# A helical minibinder against a bacterial esterase

A tryptophan on a loop, the only one lining the site, marks the surface of the bacterial esterase targeted here by a 70-residue minibinder. All structures were predicted, and every effect on binding was assessed from those models, not measured.

Target sequence: MKFIFYNLLIILVTLTSCSNASQPNDPIPEHETFKIQSKQVGEERVINVWTPENYKTGKDSLPVMYMADGGIKEDFPHIANTLAKLIKENKIKPLILVGIENTQRRRDLTGFTEVAKDKEIAPVVGGSEKFRAFIKEELFPEINKRYRTTTEKSIIGESASGLFVMETFFLTPEMFDNYIAFDPSLWWNNHYLVRTAKEHLAKFPSTEKRIWFAGSKAEDVSPFTKELAEILKAKNLTNIKWNFSDEPKEKHTTIFRATKEKAIIWTLNKTE

Starting binder: SKEKIEELMRMYESMEKDYREFMRRYEYFQDTMAKGGTEEDVKAFLKILIKFQKRMNRKFLAYLKKLLEL

Modelled complex:
């Protein structure tokens, strides 16, 4: 009954949501910014880099966490502030955060799709292979040149960026050591990553990888994150350390902030 | 009749399914706008909204016509 009488309310809710975009106030931490003229993506990319307290005065090389949605008006501030808090509380060791600011988010973070409905969501989709190549061939060398880094790399992302995290884990697992995904858009291309997960796991490298992922109550996410968890459980590869956080009380729009601390702690705190 | 009531229930469920799908697309739009959405993303969502509104209006009018047959 509610949905039939919501035609006028849909218009009001849409207008209210767009005009009333009151988001948590995330203070922008001190950070560095530079640009890369990317050959792989064919455009300029803005890179934001956060380093922990005492990094600039110290000599230590640090692991690096990468993120899409990494602009100062995107997720970079709240993730950087979370890392700073967890480091100060001694819950994780120091690390560097590298954020990649979006230009065409749906192009960069989604793979090929043959599903017509998928293609409606944005002007351009399906460019994740080139975005991955940008990260590996252009961004990694530039970060290693500018900063003292260890070889340990992590990637974190939510929704479309979570899909990109999962795609990288299954297709090119050697790129990162640690993978963190929140409500990954696994519905993409008729849940292709779920349909092919067993085949990719059969060819998985023997090096140790960690993956933490979470699923909200969202109808197009929940069944697929649960299915992936069952596939990982059944395969039981000893070199894959994994954790699935089923969050039936969270929405697509709330799960990232609700679970980010426990995800980061579990993934990066490799002691018990 | 029971047959008309069953058809009304199927029509209602069809509209409810369309509404849930639209609300998921709206959540995707909200997520995009929170992560550096552009004017092109707004245009893409407006096209989705227009398609949904047209389909819901058509289905709702058909539902009302079926109710008049009771």

Each round made one or two swaps in the running best and was compared with it.

## The target's N-terminal segment

In the first round, threonine in place of the binder's Gln53 was predicted to be tolerated. On the second helix, glutamine had grazed target Asn7, and threonine only grazed Tyr6 and Ile10. The starting design remained the running best.

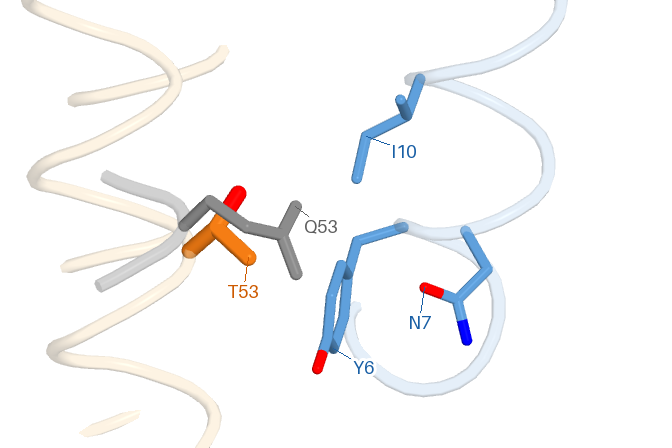
Threonine in place of Gln53 near target Tyr6, Asn7 and Ile10, with the old side chain gray, the new one orange and target residues blue. Throughout, dashed lines are the polar contacts of just the one model drawn; the text counts only contacts that most of the models share.

Leucine in place of the binder's Phe60 was predicted to leave stability unchanged and was not kept. Both side chains rested against target Ile4, a contact that apparently needed no aromatic ring.

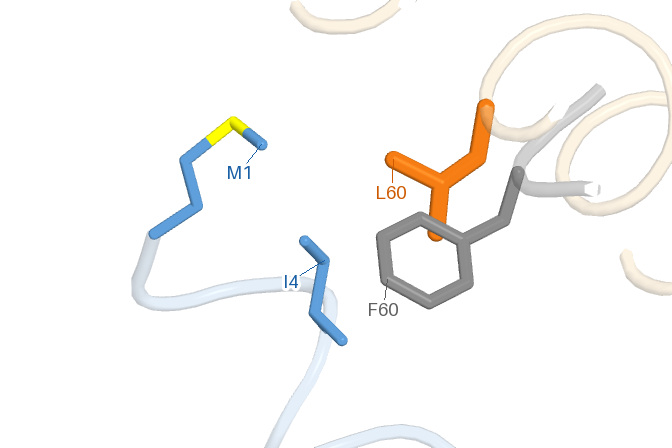
Leucine in place of Phe60, beside target Met1 and Ile4.

Aspartate in place of Glu16, on the binder's first helix, was likewise predicted to be neutral. It traded a faint contact with target Phe3 for a salt bridge to Lys2, perhaps too exposed to matter, and was set aside.

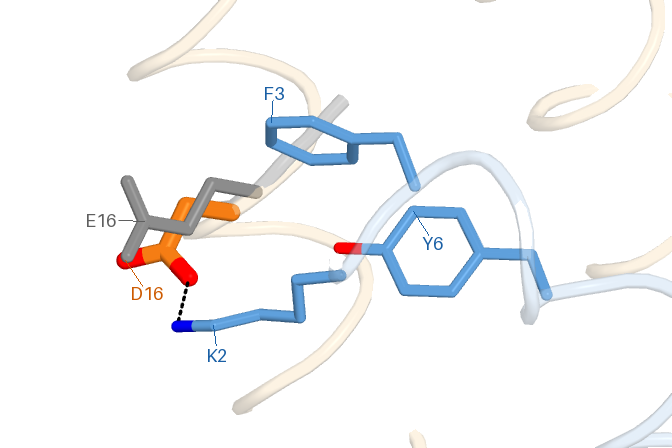
Aspartate in place of Glu16, with target Lys2, Phe3 and Tyr6.

## The arginine pair and the hydrophobic flank

Aspartate in place of the binder's Thr32 was predicted to stabilize the complex. Threonine, near the end of the first helix, had hydrogen-bonded to target Arg106. Aspartate lay against that arginine and formed salt bridges with both it and Arg105, although binder Asp31 lost its own bridge to Arg105. A carboxylate facing two positive side chains plausibly explained the gain, and this design became the running best.

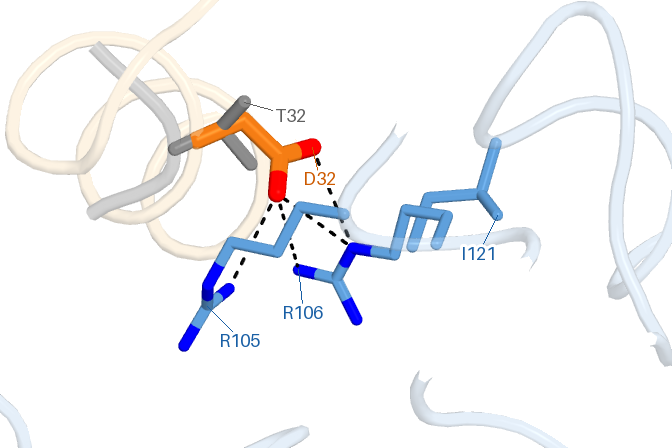
Aspartate in place of Thr32, with target Arg105, Arg106 and Ile121.

Leucine in place of the binder's Phe29 was predicted to destabilize the complex and was dropped. The ring had no persistent target contact in the running best, and leucine merely brushed Ser17. Elsewhere, binder Tyr28 lost a backbone hydrogen bond to target Arg106, and binder Glu40 left target Pro123, suggesting an indirect effect on how the binder sat.

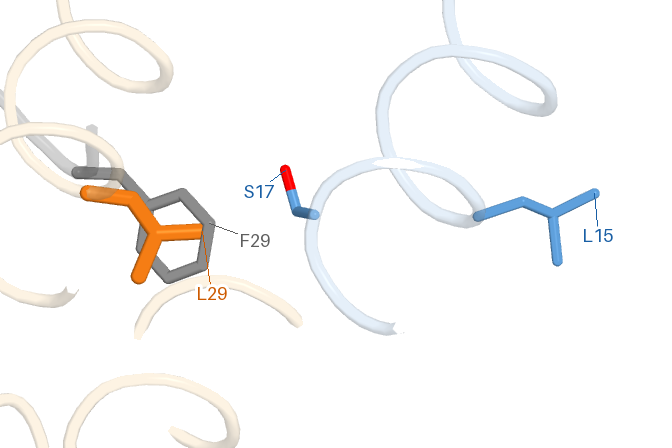
Leucine in place of Phe29, near target Leu15 and Ser17.

Tryptophan in place of the binder's Met56 was predicted to be tolerated. The larger side chain reached target Phe3, whereas methionine had made no lasting contact, but the added packing brought no advantage and was not retained.

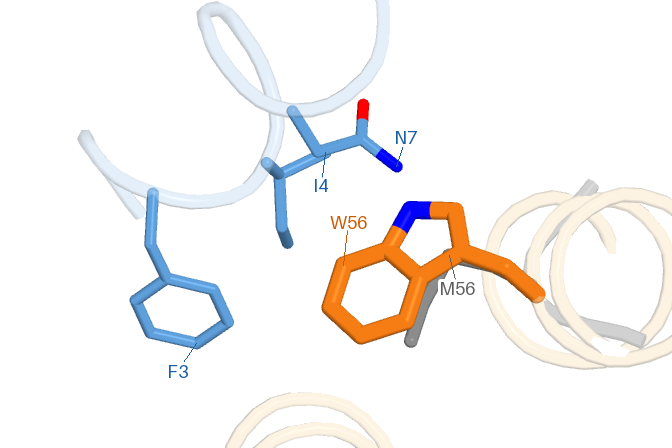
Tryptophan in place of Met56, with target Phe3, Ile4 and Asn7.

Phenylalanine in place of the binder's Asp32, together with threonine in place of its Asp41, was predicted to be severely damaging. No reliable pose emerged, so new contacts could not be read. Replacing the partner of target Arg105 and Arg106 with a bulky, uncharged ring seemed the likelier cause, since Asp41 had only skimmed Ala122 and Pro123, but the swaps were not separated. Both were discarded.

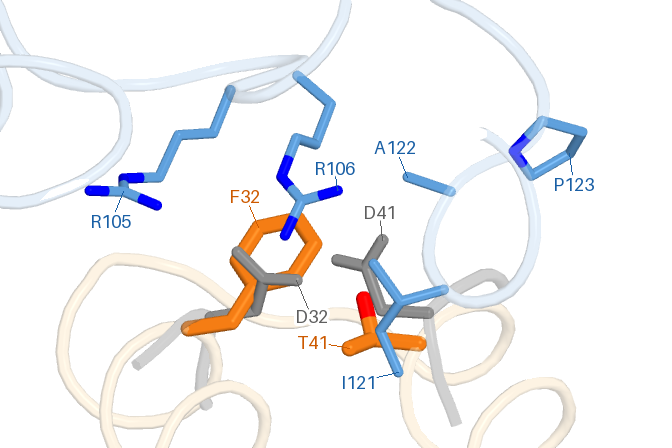
Phenylalanine in place of Asp32 and threonine in place of Asp41, with target Arg105, Arg106, Ala122 and Pro123.

Tryptophan in place of the binder's Phe60 was predicted to make no real difference. Phenylalanine had no consistent contact in this background, while tryptophan leaned on Met1 at the tip of the target chain. The running best stood.

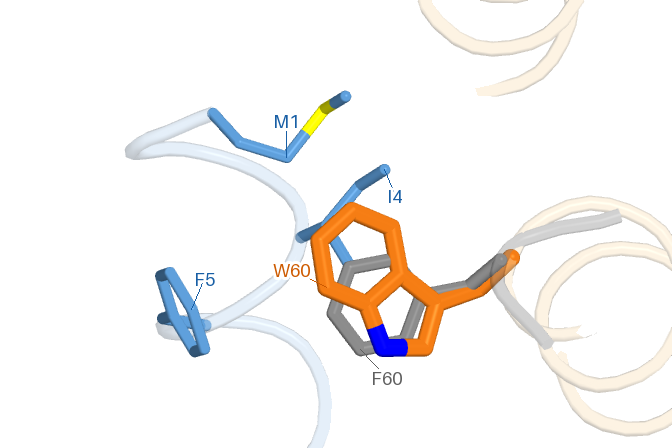
Tryptophan in place of Phe60, near target Met1, Ile4 and Phe5.

Isoleucine in place of the binder's Met15 was predicted to be tolerated, and was not adopted. Methionine had brushed target Ile4, whereas isoleucine nestled against Phe3 and Tyr6. Binder hydrogen bonds to target Arg106 and Ser159 disappeared, possibly offsetting that packing.

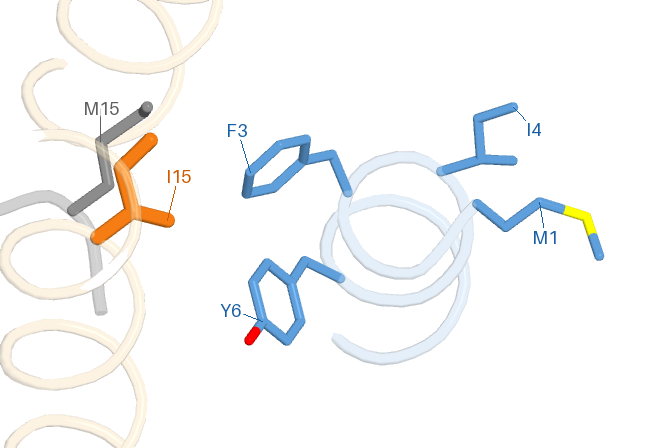
Isoleucine in place of Met15, with target Phe3, Ile4 and Tyr6.

Lysine in place of the binder's Tyr26 and phenylalanine in place of its Tyr63 were jointly predicted to be neutral. Contact at position 26 shifted from target Thr14 to Val13, presumably through lysine's aliphatic stem, and neither ring at 63 engaged the target steadily. The pair was not carried forward.

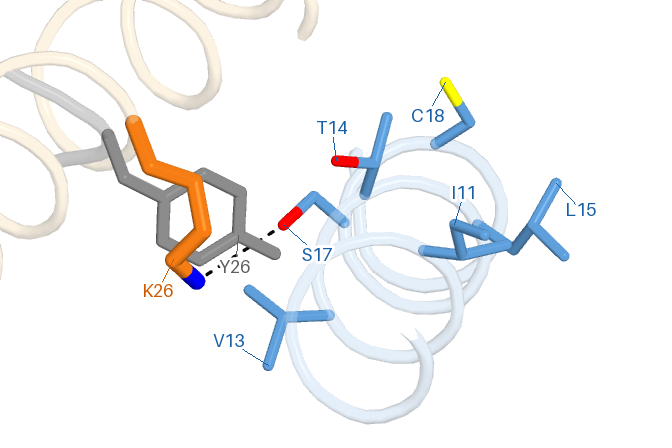
Lysine in place of Tyr26, near target Val13 and Thr14.

## The Pro123 loop and the binder's aromatic side chains

Asparagine in place of the binder's Asp41, on the second helix, was predicted to be advantageous and entered the running best. Both residues only skimmed target Ala122 and Pro123, so local contacts did not explain the result. Binder Arg25 regained a salt bridge to target Glu120, and binder Glu27 met target His252. Removing a negative charge may have eased the approach to Glu120.

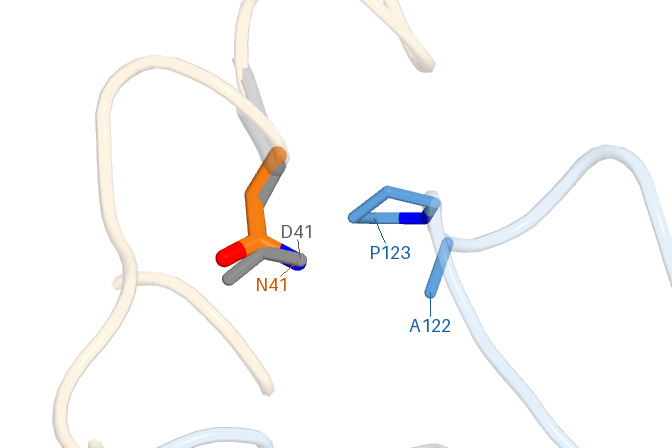
Asparagine in place of Asp41, beside target Ala122 and Pro123.

Phenylalanine in place of the binder's Tyr12, combined with serine in place of its Phe29, was predicted to destabilize the complex and was rejected. Position 12 kept target Phe3 but lost Met1. Position 29 exchanged a glancing contact with Ser17 for packing on Ile121, while binder Tyr28 lost its contacts with Ile121 and Arg106. Neither swap could be blamed alone, though the earlier leucine result also suggested a supporting role for Phe29.

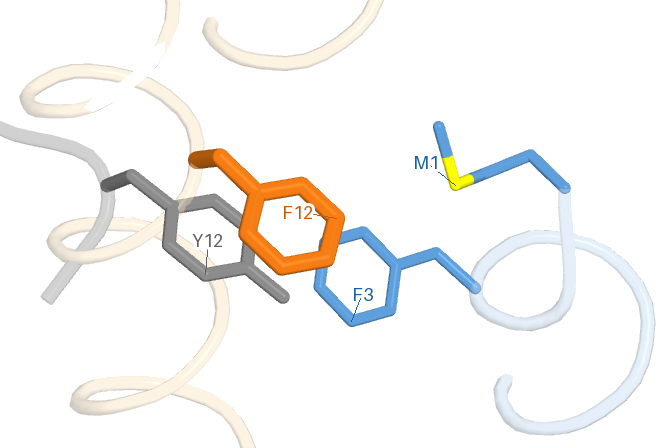
Phenylalanine in place of Tyr12, with target Met1 and Phe3.

Glutamate in place of the binder's Phe52 was predicted to be damaging. The ring had packed against target Tyr6, which glutamate scarcely reached. A charge probably suited this hydrophobic spot poorly, and phenylalanine stayed.

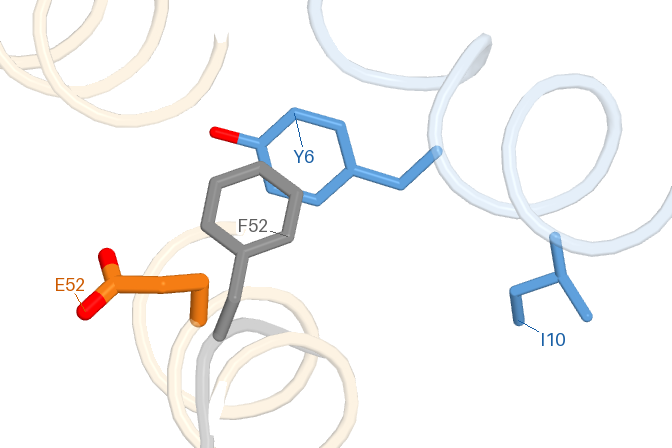
Glutamate in place of Phe52, near target Tyr6 and Ile10.

## Around Ser159, Trp187 and the neighbouring loops

Valine in place of the binder's Glu27 and glutamate in place of its Asp31 were together predicted to stabilize the complex, giving a new running best. Glu27 had packed on target His252, whereas valine only brushed His252 and Thr253. Glu31 kept aspartate's hydrogen bonds to target Ser159 and His252, and remained near the like-charged Glu158, but also packed on Arg105 and formed salt bridges to both arginines. Its extra methylene offered a plausible explanation, although valine's share was unknown.

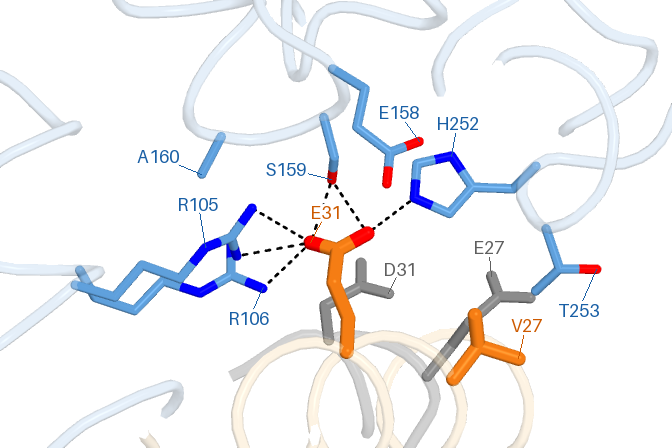
Valine in place of Glu27 and glutamate in place of Asp31, with target Arg105, Arg106, Ser159 and His252.

Alanine in place of the binder's Tyr28 was predicted to destabilize the complex. Tyrosine had packed against target Ile121, Trp187 and His252 and hydrogen-bonded to Trp187 and Asp220. Alanine managed only Ile121 and a backbone hydrogen bond to Arg106, and binder Arg24 lost its bridges to target Glu219 and Asp220. The pocket appeared to need a large ring with a polar tip, and tyrosine was retained.

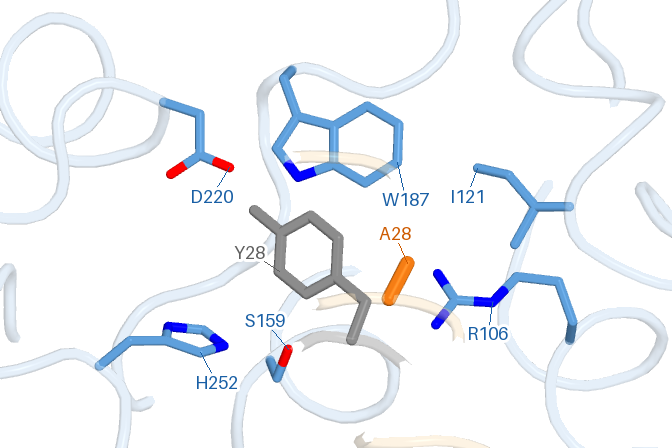
Alanine in place of Tyr28, with target Ile121, Trp187, Asp220 and His252.

Asparagine in place of the binder's Tyr28, with aspartate in place of its Glu31, was also predicted to be damaging. Asparagine made the same limited contacts as alanine, and aspartate kept target Ser159 and His252 but lost both arginine bridges. Either shortening could have contributed, and neither was kept.

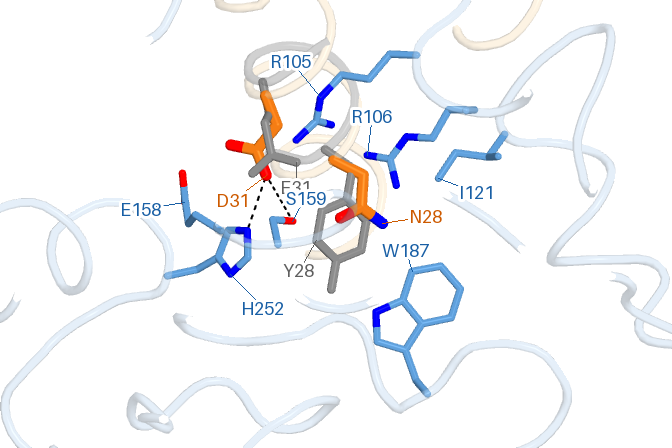
Asparagine in place of Tyr28 and aspartate in place of Glu31, with target Arg105, Arg106, Ser159 and Trp187.

Alanine in place of the binder's Glu40 was predicted to be tolerated. Both residues packed on target Pro123, suggesting that the carboxylate added little, and the running best was unchanged.

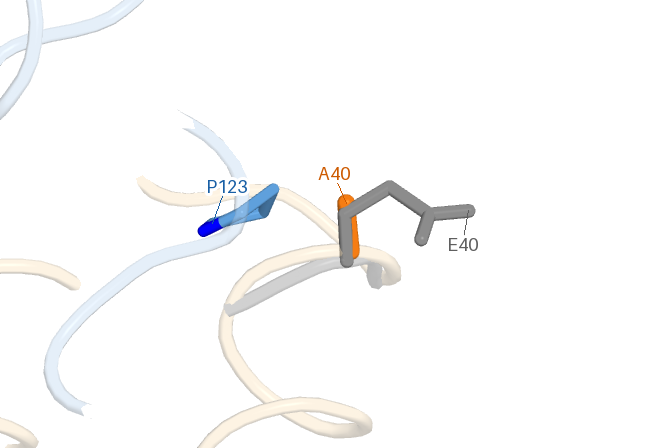
Alanine in place of Glu40, beside target Pro123.

## What the target wants from a binder

The best design carried Val27, Glu31, Asp32 and Asn41. It was predicted to form a far more stable complex than the start, with a confidently modelled interface.

Final binder: SKEKIEELMRMYESMEKDYREFMRRYVYFQEDMAKGGTEENVKAFLKILIKFQKRMNRKFLAYLKKLLEL

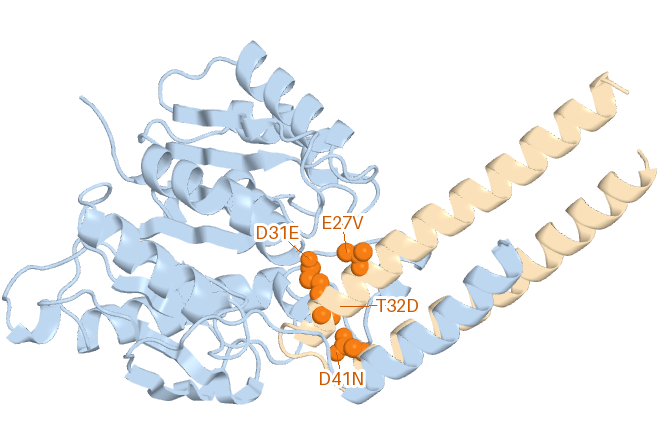
The final complex, with the target pale blue, the binder pale orange and side chains that differ from the start as orange spheres.

The predictions favored acids at binder positions 31 and 32, facing target Arg105 and Arg106: aspartate at 32 and, tested alongside Val27, the longer glutamate at 31. They also favored tyrosine at 28, reaching target Trp187 and Asp220, and neutral asparagine over aspartate at 41. Untested salt bridges surrounded this centre, from binder Lys35 to target Asp69, Asp75 and Glu158, and from binder Arg20 and Arg24 to the acidic loop at Glu219.

The models argued against shrinking the binder's Tyr28 or Phe29, placing a charge at Phe52 and, less certainly, putting a bulky hydrophobe at 32. Extra contacts with the first few residues of the target brought no predicted gain.